Designing a Helical Minibinder for a Galectin

This galectin site poses a problem of mixed chemistry. Its beta strands expose greasy and aromatic side chains right beside charged ones, with proline-containing loops nearby. A binder has to cover the former without stranding the latter away from water or a polar partner.

The target sequence is: MVTHLQVDGDLELQSINFLGGQPVPPQRPMMTPAYPGPSFAYHNSLPTMQGPPTFNPPVPYTGRLHGGLTARKTIIIKGYVPPSSKSFIINFKVGSSGDLALHINPRIGEGAVVRNSLLNGSWGSEERKLSYNPFGPGQFFDLSIRCGTDRFKVYANGQHLFDYAHRFSAFQRVDVIEIHGDVTLSYVQI

The starting binder, with 65 residues and three helices, is: QDEEEFERYQALMSALYRLQSAAAARGDAEGANREYLEVFRELYRAPNRAEYLRRVVERLRREQQ

A model of the two together, with the target as the first chain:
């Protein structure tokens, strides 16, 4: 096994100071960023990094999705489950109606992650099937929630966690993300 | 196209999670979380985020070999 954390160059990139290197602040590249290139430069963008991230947001958190969800939109949440956590909630909400297209409820004490929708004042059937649970007491987690055409695709810590078929088909109307309960947030990108 | 970028992002998350887990095992979970967040600050500020992500993931994969 070889650890090349001290190996040089821009391949190490200044951001990888985890690995023992001291970063040099990046200089502006040779090209000006005056043209960020949102058109076909799309192919060079991260799917979710179009707006500013929020570092260390308070809980409860509320974020607005201007224009609502789109296919391929990914919401990123990095958080921490306090050792005493009982549960927390992530809602994908239609602000005008209060409908919850997706409600994700990690229940720490039960060891469960409950998913459901609240549509027209009524909860649907819970979905609980899970191959692993990343929300343990005292654990950091990285959650990616991607809106596909037919379903939400949810990854935790880089690993697929579950899918959730759309029950609210007009997902472009989902324009509010809420996070509340026994969780601490390090980073939210919407 | 977007699927490839999404998968590359998940590869970064997986790699950072392994590093964070190793640091936590040594008792440095908070230090690792701070360094993790610096990766995201730099990624957000990179002039070409897709290229930055590709390079970081490639390096991390080589180091895992």
């Amino acid at each position: 096994m070889v650890t090349h954390l001290q190996v040089d160059g821009d391949l190490e990139l200044q951001s990888i100071n985890f690995l023992g290197g001291q970063p040099v602040p990046p200089q502006r590249p040779m090209m000006t960023p005056a043209y960020p290139g949102p058109s076909f430069a799309y192919h060079n963008s991260l799917p979710t990094m179009q707006g500013p991230p929020t570092f260390n947001p308070p809980v409860p958190y509320t974020g607005r999705l201007h224009g609502g969800l789109t296919a391929r939109k990914t919401i990123i949440i990095k958080g921490y489950v306090p050792p005493s956590s009982k549960s927390f909630i992530i809602n994908f909400k239609v602000g005008s109606s209060g409908d919850l297209a997706l409600h994700i409820n990690p229940r720490i004490g039960e060891g469960a992650v409950v998913r459901n929708s609240l549509l027209n004042g009524s909860w649907g059937s819970e979905e609980r099937k899970l191959s692993y649970n990343p929300f343990g007491p005292g654990q950091f987690f990285d959650l990616s929630i991607r809106c596909g055409t037919d379903r939400f695709k949810v990854y935790a810590n880089g690993q697929h966690l579950f899918d959730y078929a759309h029950r609210f088909s007009a997902f472009q109307r989902v324009d509010v993300i809420e996070i509340h309960g026994d969780v601490t947030l390090s980073y939210v990108q919407i | 196209q977007d699927e490839e970028e999404f998968e590359r992002y998940q590869a970064l998350m997986s790699a950072l999670y392994r590093l964070q887990s190793a640091a936590a095992a040594r008792g440095d979970a908070e230090g690792a979380n701070r360094e993790y967040l610096e990766v995201f600050r730099e990624l957000y500020r990179a002039p070409n985020r897709a290229e930055y992500l590709r390079r970081v993931v490639e390096r991390l994969r080589r180091e895992q070999q």

Every structure here, and every gain, loss or tie, is a computational estimate rather than a measurement. Each trial makes substitutions in the binder and is compared with the parent sequence, meaning the best design so far.

Trial 1. Problem: With E5L, does the binder become less sticky toward the target? Solution: No, it is predicted to be about equally sticky. In helix 1, the glutamate rests against target P47, whereas leucine rests against neighboring L46. Trading one loop contact for another seems to add little, so E5 stays.

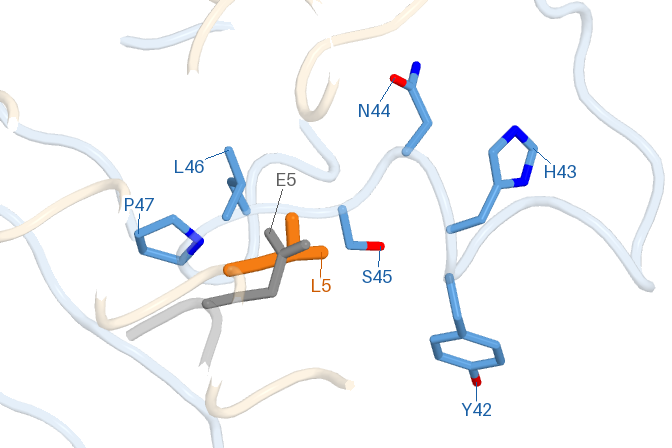
E5L near target L46 and P47, with the old side chain in gray, the new one in orange and target residues in blue. Throughout, dashed lines are the polar contacts of just the one model drawn; only those that persist from model to model count as bonds in the text.

Trial 2. Problem: Does R49I enhance binding to the target? Solution: No, predicted binding is essentially unaltered. Isoleucine in helix 3 keeps arginine's contact with target L46 and adds N44. As the binder shifts, its Y9 gains hydrogen bonds to target K78 and D142, but its Q20 loses hold of K78 and F140. These changes may cancel, and R49 remains.

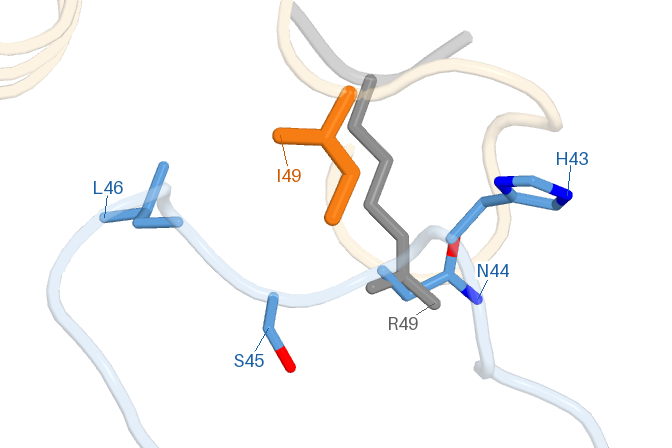
R49I near target N44 and L46, with the old binder laid onto the new pose.

Trial 3. Problem: Do M13A and Y17N give the target a stronger partner than the parent sequence? Solution: Yes, a stronger one is predicted. In helix 1, methionine lies against target D142, while its alanine replacement touches N157. Position 17 meets N157 as either tyrosine or asparagine. Binder Y9 gains a hydrogen bond to D142, and smaller side chains may suit this polar patch better. Neither substitution can take the credit alone, and both are carried forward.

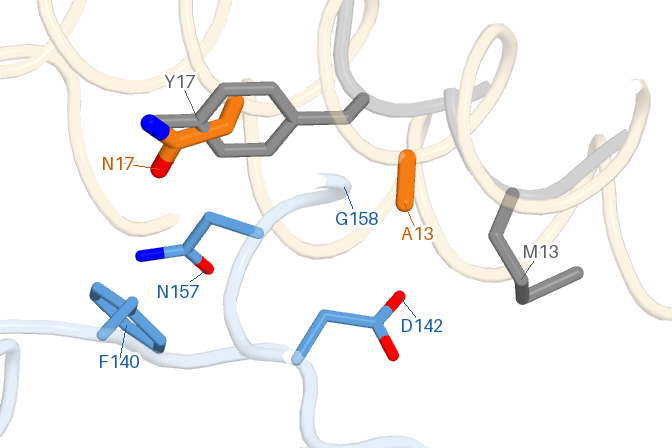
M13A and Y17N near target F140, D142, N157 and G158.

Trial 4. Problem: If Y44Q and R49H go in, is the complex more or less stable? Solution: Less stable, by prediction. The helix 2 tyrosine covers target G51, P52 and P53, but glutamine reaches only P53. Position 49 exchanges a contact with target M49 for a hydrogen bond to the S45 backbone. Aromatic rings pack well against proline, so losing the tyrosine is a plausible cause, though it is not tested alone. The pair is dropped.

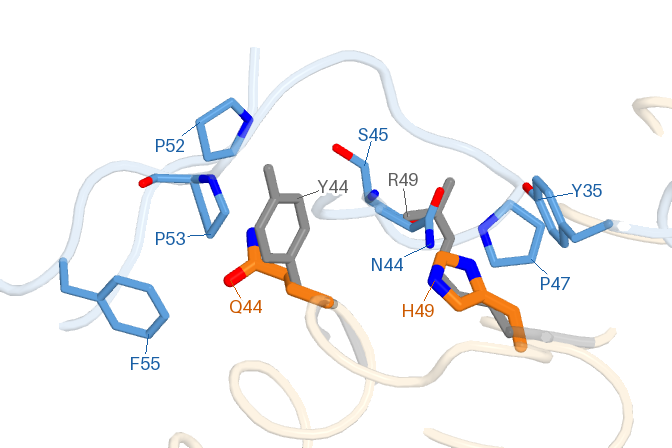
Y44Q and R49H near target S45, P52 and P53, with the old binder laid onto the new pose.

Trial 5. Problem: If we swap in P47W and R59D, does the binder hold on any differently? Solution: Yes, it is predicted to lose much of its hold. Binder position 47, in a loop, has no lasting target contact as either residue. In helix 3, aspartate gives up arginine's contact with target I16, and the binder adopts a different pose. Removing a loop proline or reversing a charge could disturb the fold, but the contacts leave so large a drop unexplained. Neither is kept.

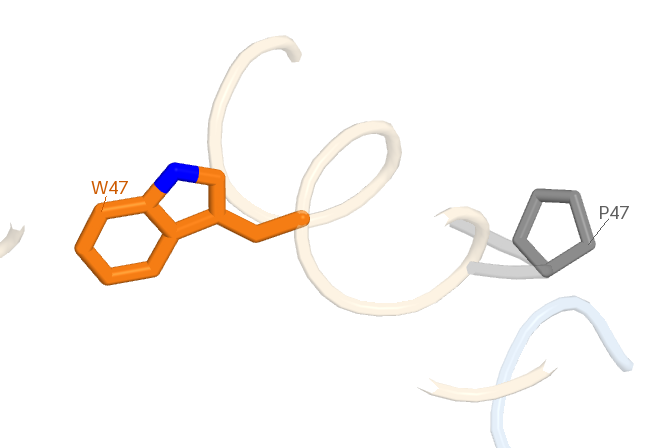
P47W, with the old binder laid onto the new pose and no target residue close enough to draw.

Trial 6. Problem: Does E38D make the binder less sticky? Solution: No, its modelled stickiness is about the same. This helix 2 glutamate only grazes target L13, and the shorter aspartate keeps the charge without any persistent contact. Little seems to be at stake here, and E38 stays.

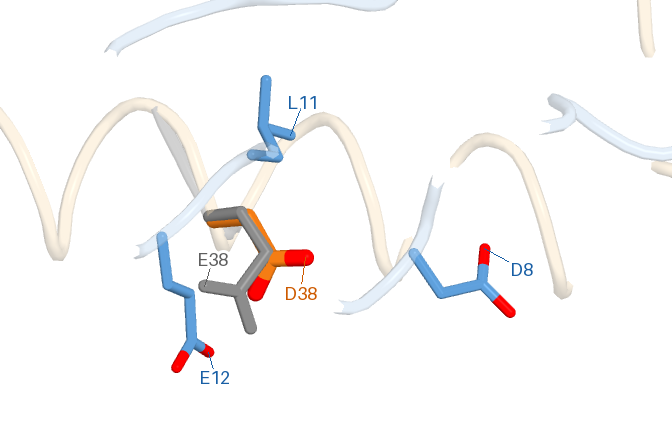
E38D near target D8, L11 and E12, with the old binder laid onto the new pose.

Trial 7. Problem: Does Y36S enhance binding? Solution: Yes, it enhances predicted binding. The helix 2 tyrosine lies against target K78 and D142 and hydrogen-bonds to the latter, while serine makes no consistent contact. The binder resettles with its L37 and F40 against K78, although its Q20 and N33 lose hydrogen bonds to target K78 and S186, respectively. Removing the bulky ring may let the helix sit more comfortably. Y36S joins the parent sequence.

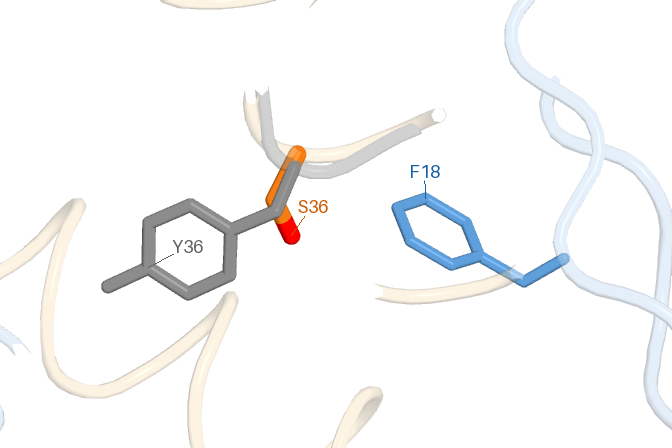
Y36S near target F18, with the old binder laid onto the new pose.

Trial 8. Problem: Do R26K and E51R give the target a stronger partner? Solution: No, the prediction is an equivalent one. Neither position, in helices 1 and 3 respectively, engages the target before or after. Elsewhere, binder V39 picks up target F18, and binder L43 and R49 pick up target M49, with no evident benefit. The parent sequence stands.

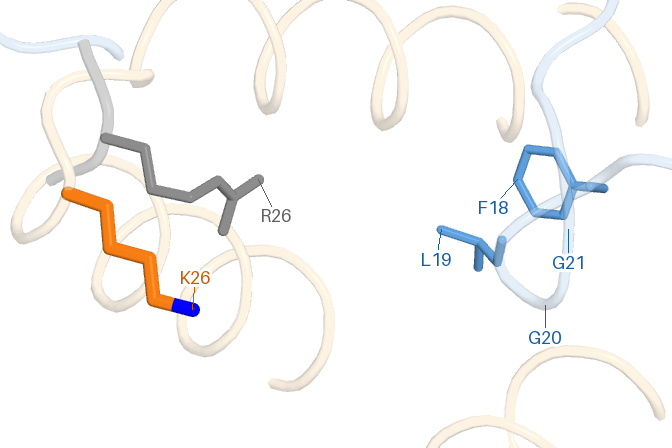
R26K near target F18, L19, G20 and G21.

Trial 9. Problem: With F40D, is the complex more or less stable? Solution: It is computed to be about equally stable. The helix 2 phenylalanine sits against target K78 and Y187. Aspartate still touches Y187 and forms a salt bridge with K78, which also gains a hydrogen bond from binder S36 but loses binder L37. The polar gains may just offset the lost nonpolar surface, and F40D is not adopted.

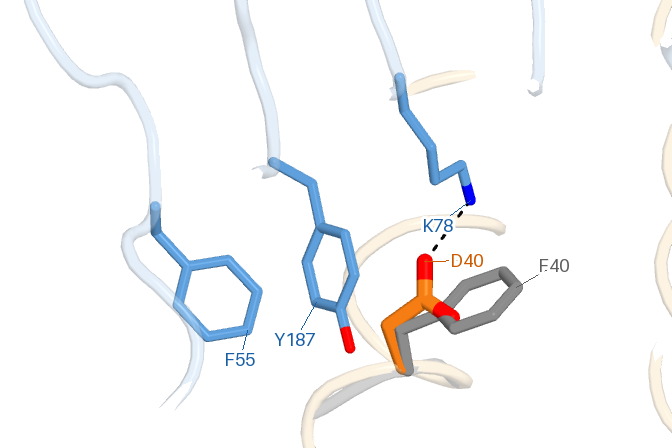
F40D near target F55, K78 and Y187, with the old binder laid onto the new pose.

Trial 10. Problem: If we swap in N33H, does the binder's hold change? Solution: Not really, the predicted hold is much as before. Histidine in helix 2 keeps asparagine's contact with target F140 and adds a hydrogen bond to S186, while binder L37 slips off target K78. An exposed hydrogen bond competes with water, which may limit its worth. N33 stays.

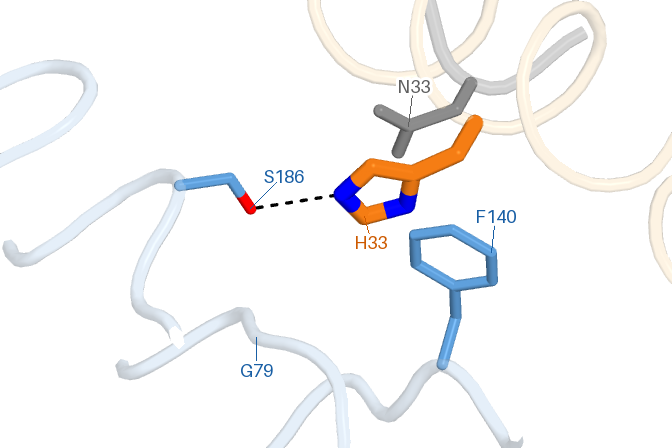
N33H near target G79, F140 and S186.

Trial 11. Problem: With R55N, does the binder become less sticky? Solution: No, it is expected to be about as sticky. Neither arginine nor asparagine at this helix 3 position keeps in touch with the target, so the charge appears dispensable for predicted binding. The parent sequence is unchanged.

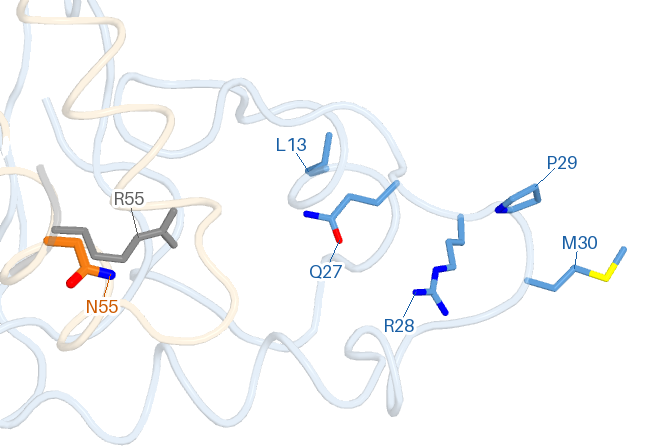
R55N near target L13, Q27, R28, P29 and M30.

Trial 12. Problem: Does N48D enhance binding? Solution: No, computed binding is effectively unaltered. This binder loop position has no lasting target contact as either amide or acid. Binder D2 gains a salt bridge with target R72, and binder L43 and R49 reach target M49, but these additions bring no clear advantage. N48 is retained.

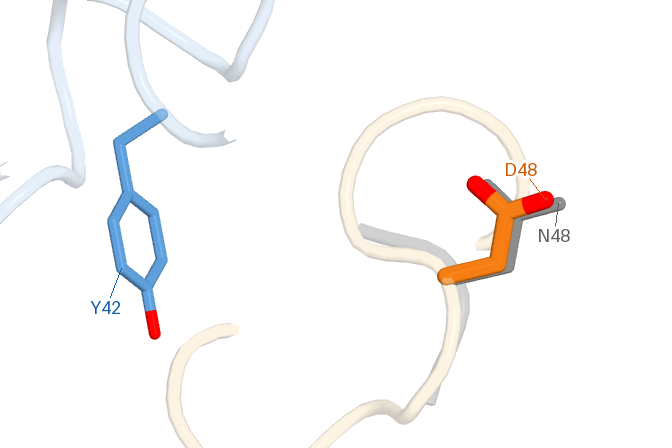
N48D near target Y42.

Trial 13. Problem: Do D28E and L60P give the target a stronger partner? Solution: No, a weaker one is predicted. Neither loop position 28 nor helix 3 position 60 holds the target before or after, so direct contacts do not explain the decline. Proline lacks the backbone hydrogen that a helix needs and may fray helix 3, although D28E cannot be ruled out. Both are discarded.

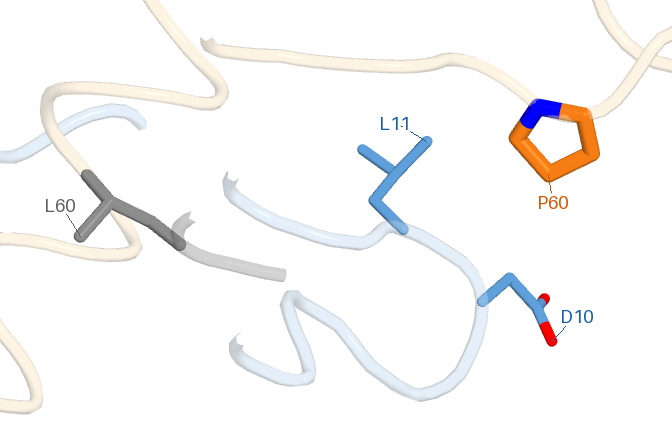
L60P near target D10 and L11, with the old binder laid onto the new pose.

Trial 14. Problem: If A29V goes in, is the complex more or less stable? Solution: Its modelled stability is about equal. Early in helix 2, alanine touches target F140, and valine reaches Y80 as well. Binder A24 and A32 also meet F140, while binder L37 leaves target K78. Valine's poorer fit to helical geometry might offset the extra packing. A29 stays.

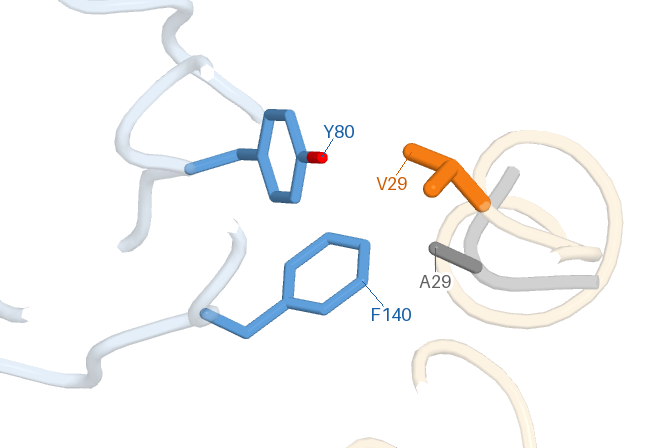
A29V near target Y80 and F140, with the old binder laid onto the new pose.

Trial 15. Problem: If we swap in A32I and R59L, does the binder hold on any differently? Solution: Yes, its predicted hold weakens. Isoleucine in helix 2 reaches target F18, where alanine has no regular partner. Leucine in helix 3 settles against target L13 and I16, which arginine only brushes. The added greasy contacts do not account for the loss, and neither substitution can be singled out. Both are left behind.

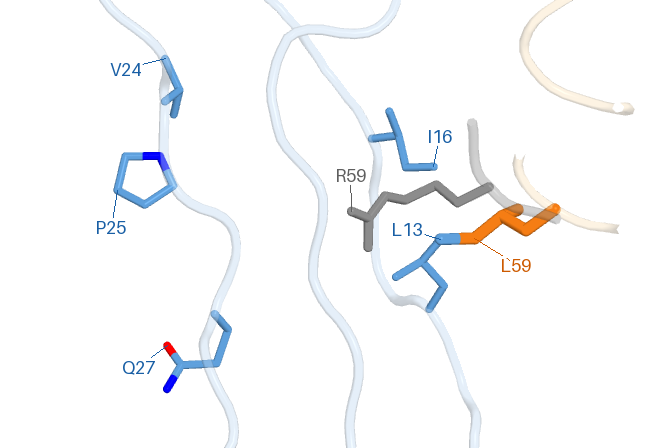
R59L near target L13, I16, V24, P25 and Q27.

Trial 16. Problem: With F40M, does the binder become less sticky? Solution: No, it is predicted to become stickier. Methionine keeps phenylalanine's partners, target K78 and Y187. Binder Y9 gains packing against target D142, while binder L37 leaves K78. Both of those shifts also accompany the neutral F40D, so the likelier explanation is methionine itself, which is more flexible than phenylalanine and greasier than aspartate. F40M is carried forward.

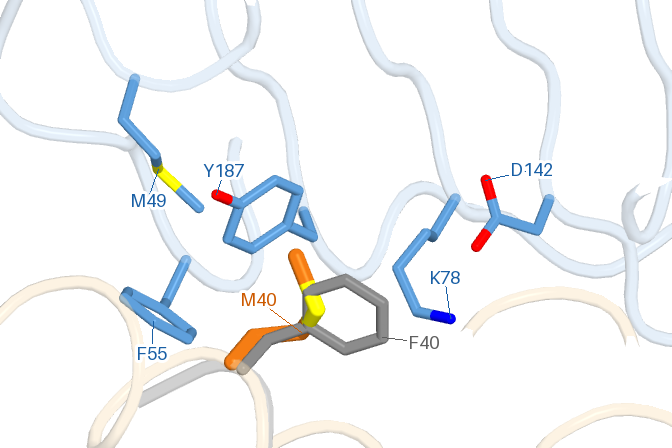
F40M near target F55, K78, D142 and Y187.

The best design combines M13A, Y17N, Y36S and F40M. It is predicted to bind far better than the starting design, with a confidently modelled interface.

The final sequence is: QDEEEFERYQALASALNRLQSAAAARGDAEGANRESLEVMRELYRAPNRAEYLRRVVERLRREQQ

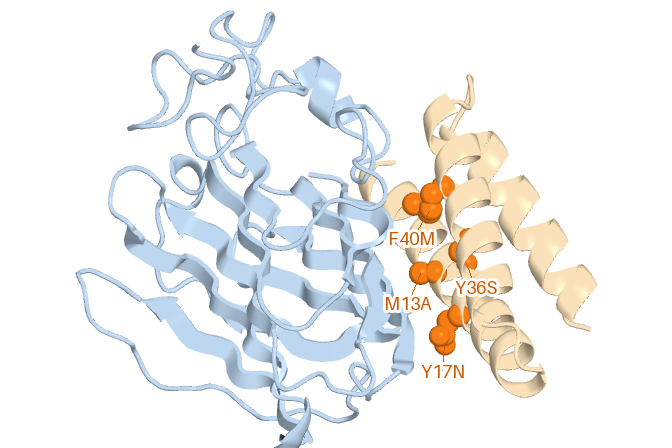
The whole final complex, with the target in pale blue, the binder in pale orange and side chains that differ from the start as orange spheres.

For this target, the predictions favor an interface carried by helices 1 and 2. In helix 1, acidic D2 and E3 pair with target R146, and aromatic F6 covers target T74, R146 and Y155. Binder Y9 lies on target I76 and hydrogen-bonds to D142, while the amide of binder Q10 bonds to target S144. These positions are never varied, so their support is structural only. Smaller residues at binder positions 13 and 17, near target N157, are favored as a pair.

In helix 2, the predictions favor a small serine at 36 and a flexible, nonpolar methionine at 40, the latter against target K78 and Y187. The binder's polar Q20 and N33 meet target F140, its L37 and R41 meet F55, and an aromatic ring at 44 appears to suit target P52 and P53.

The changes to avoid, each seen only in a pair, are losing that ring, putting proline into helix 3, and replacing binder P47 or R59. Extra contacts alone do not reliably improve predicted binding here, and the fit of each side chain seems to matter more.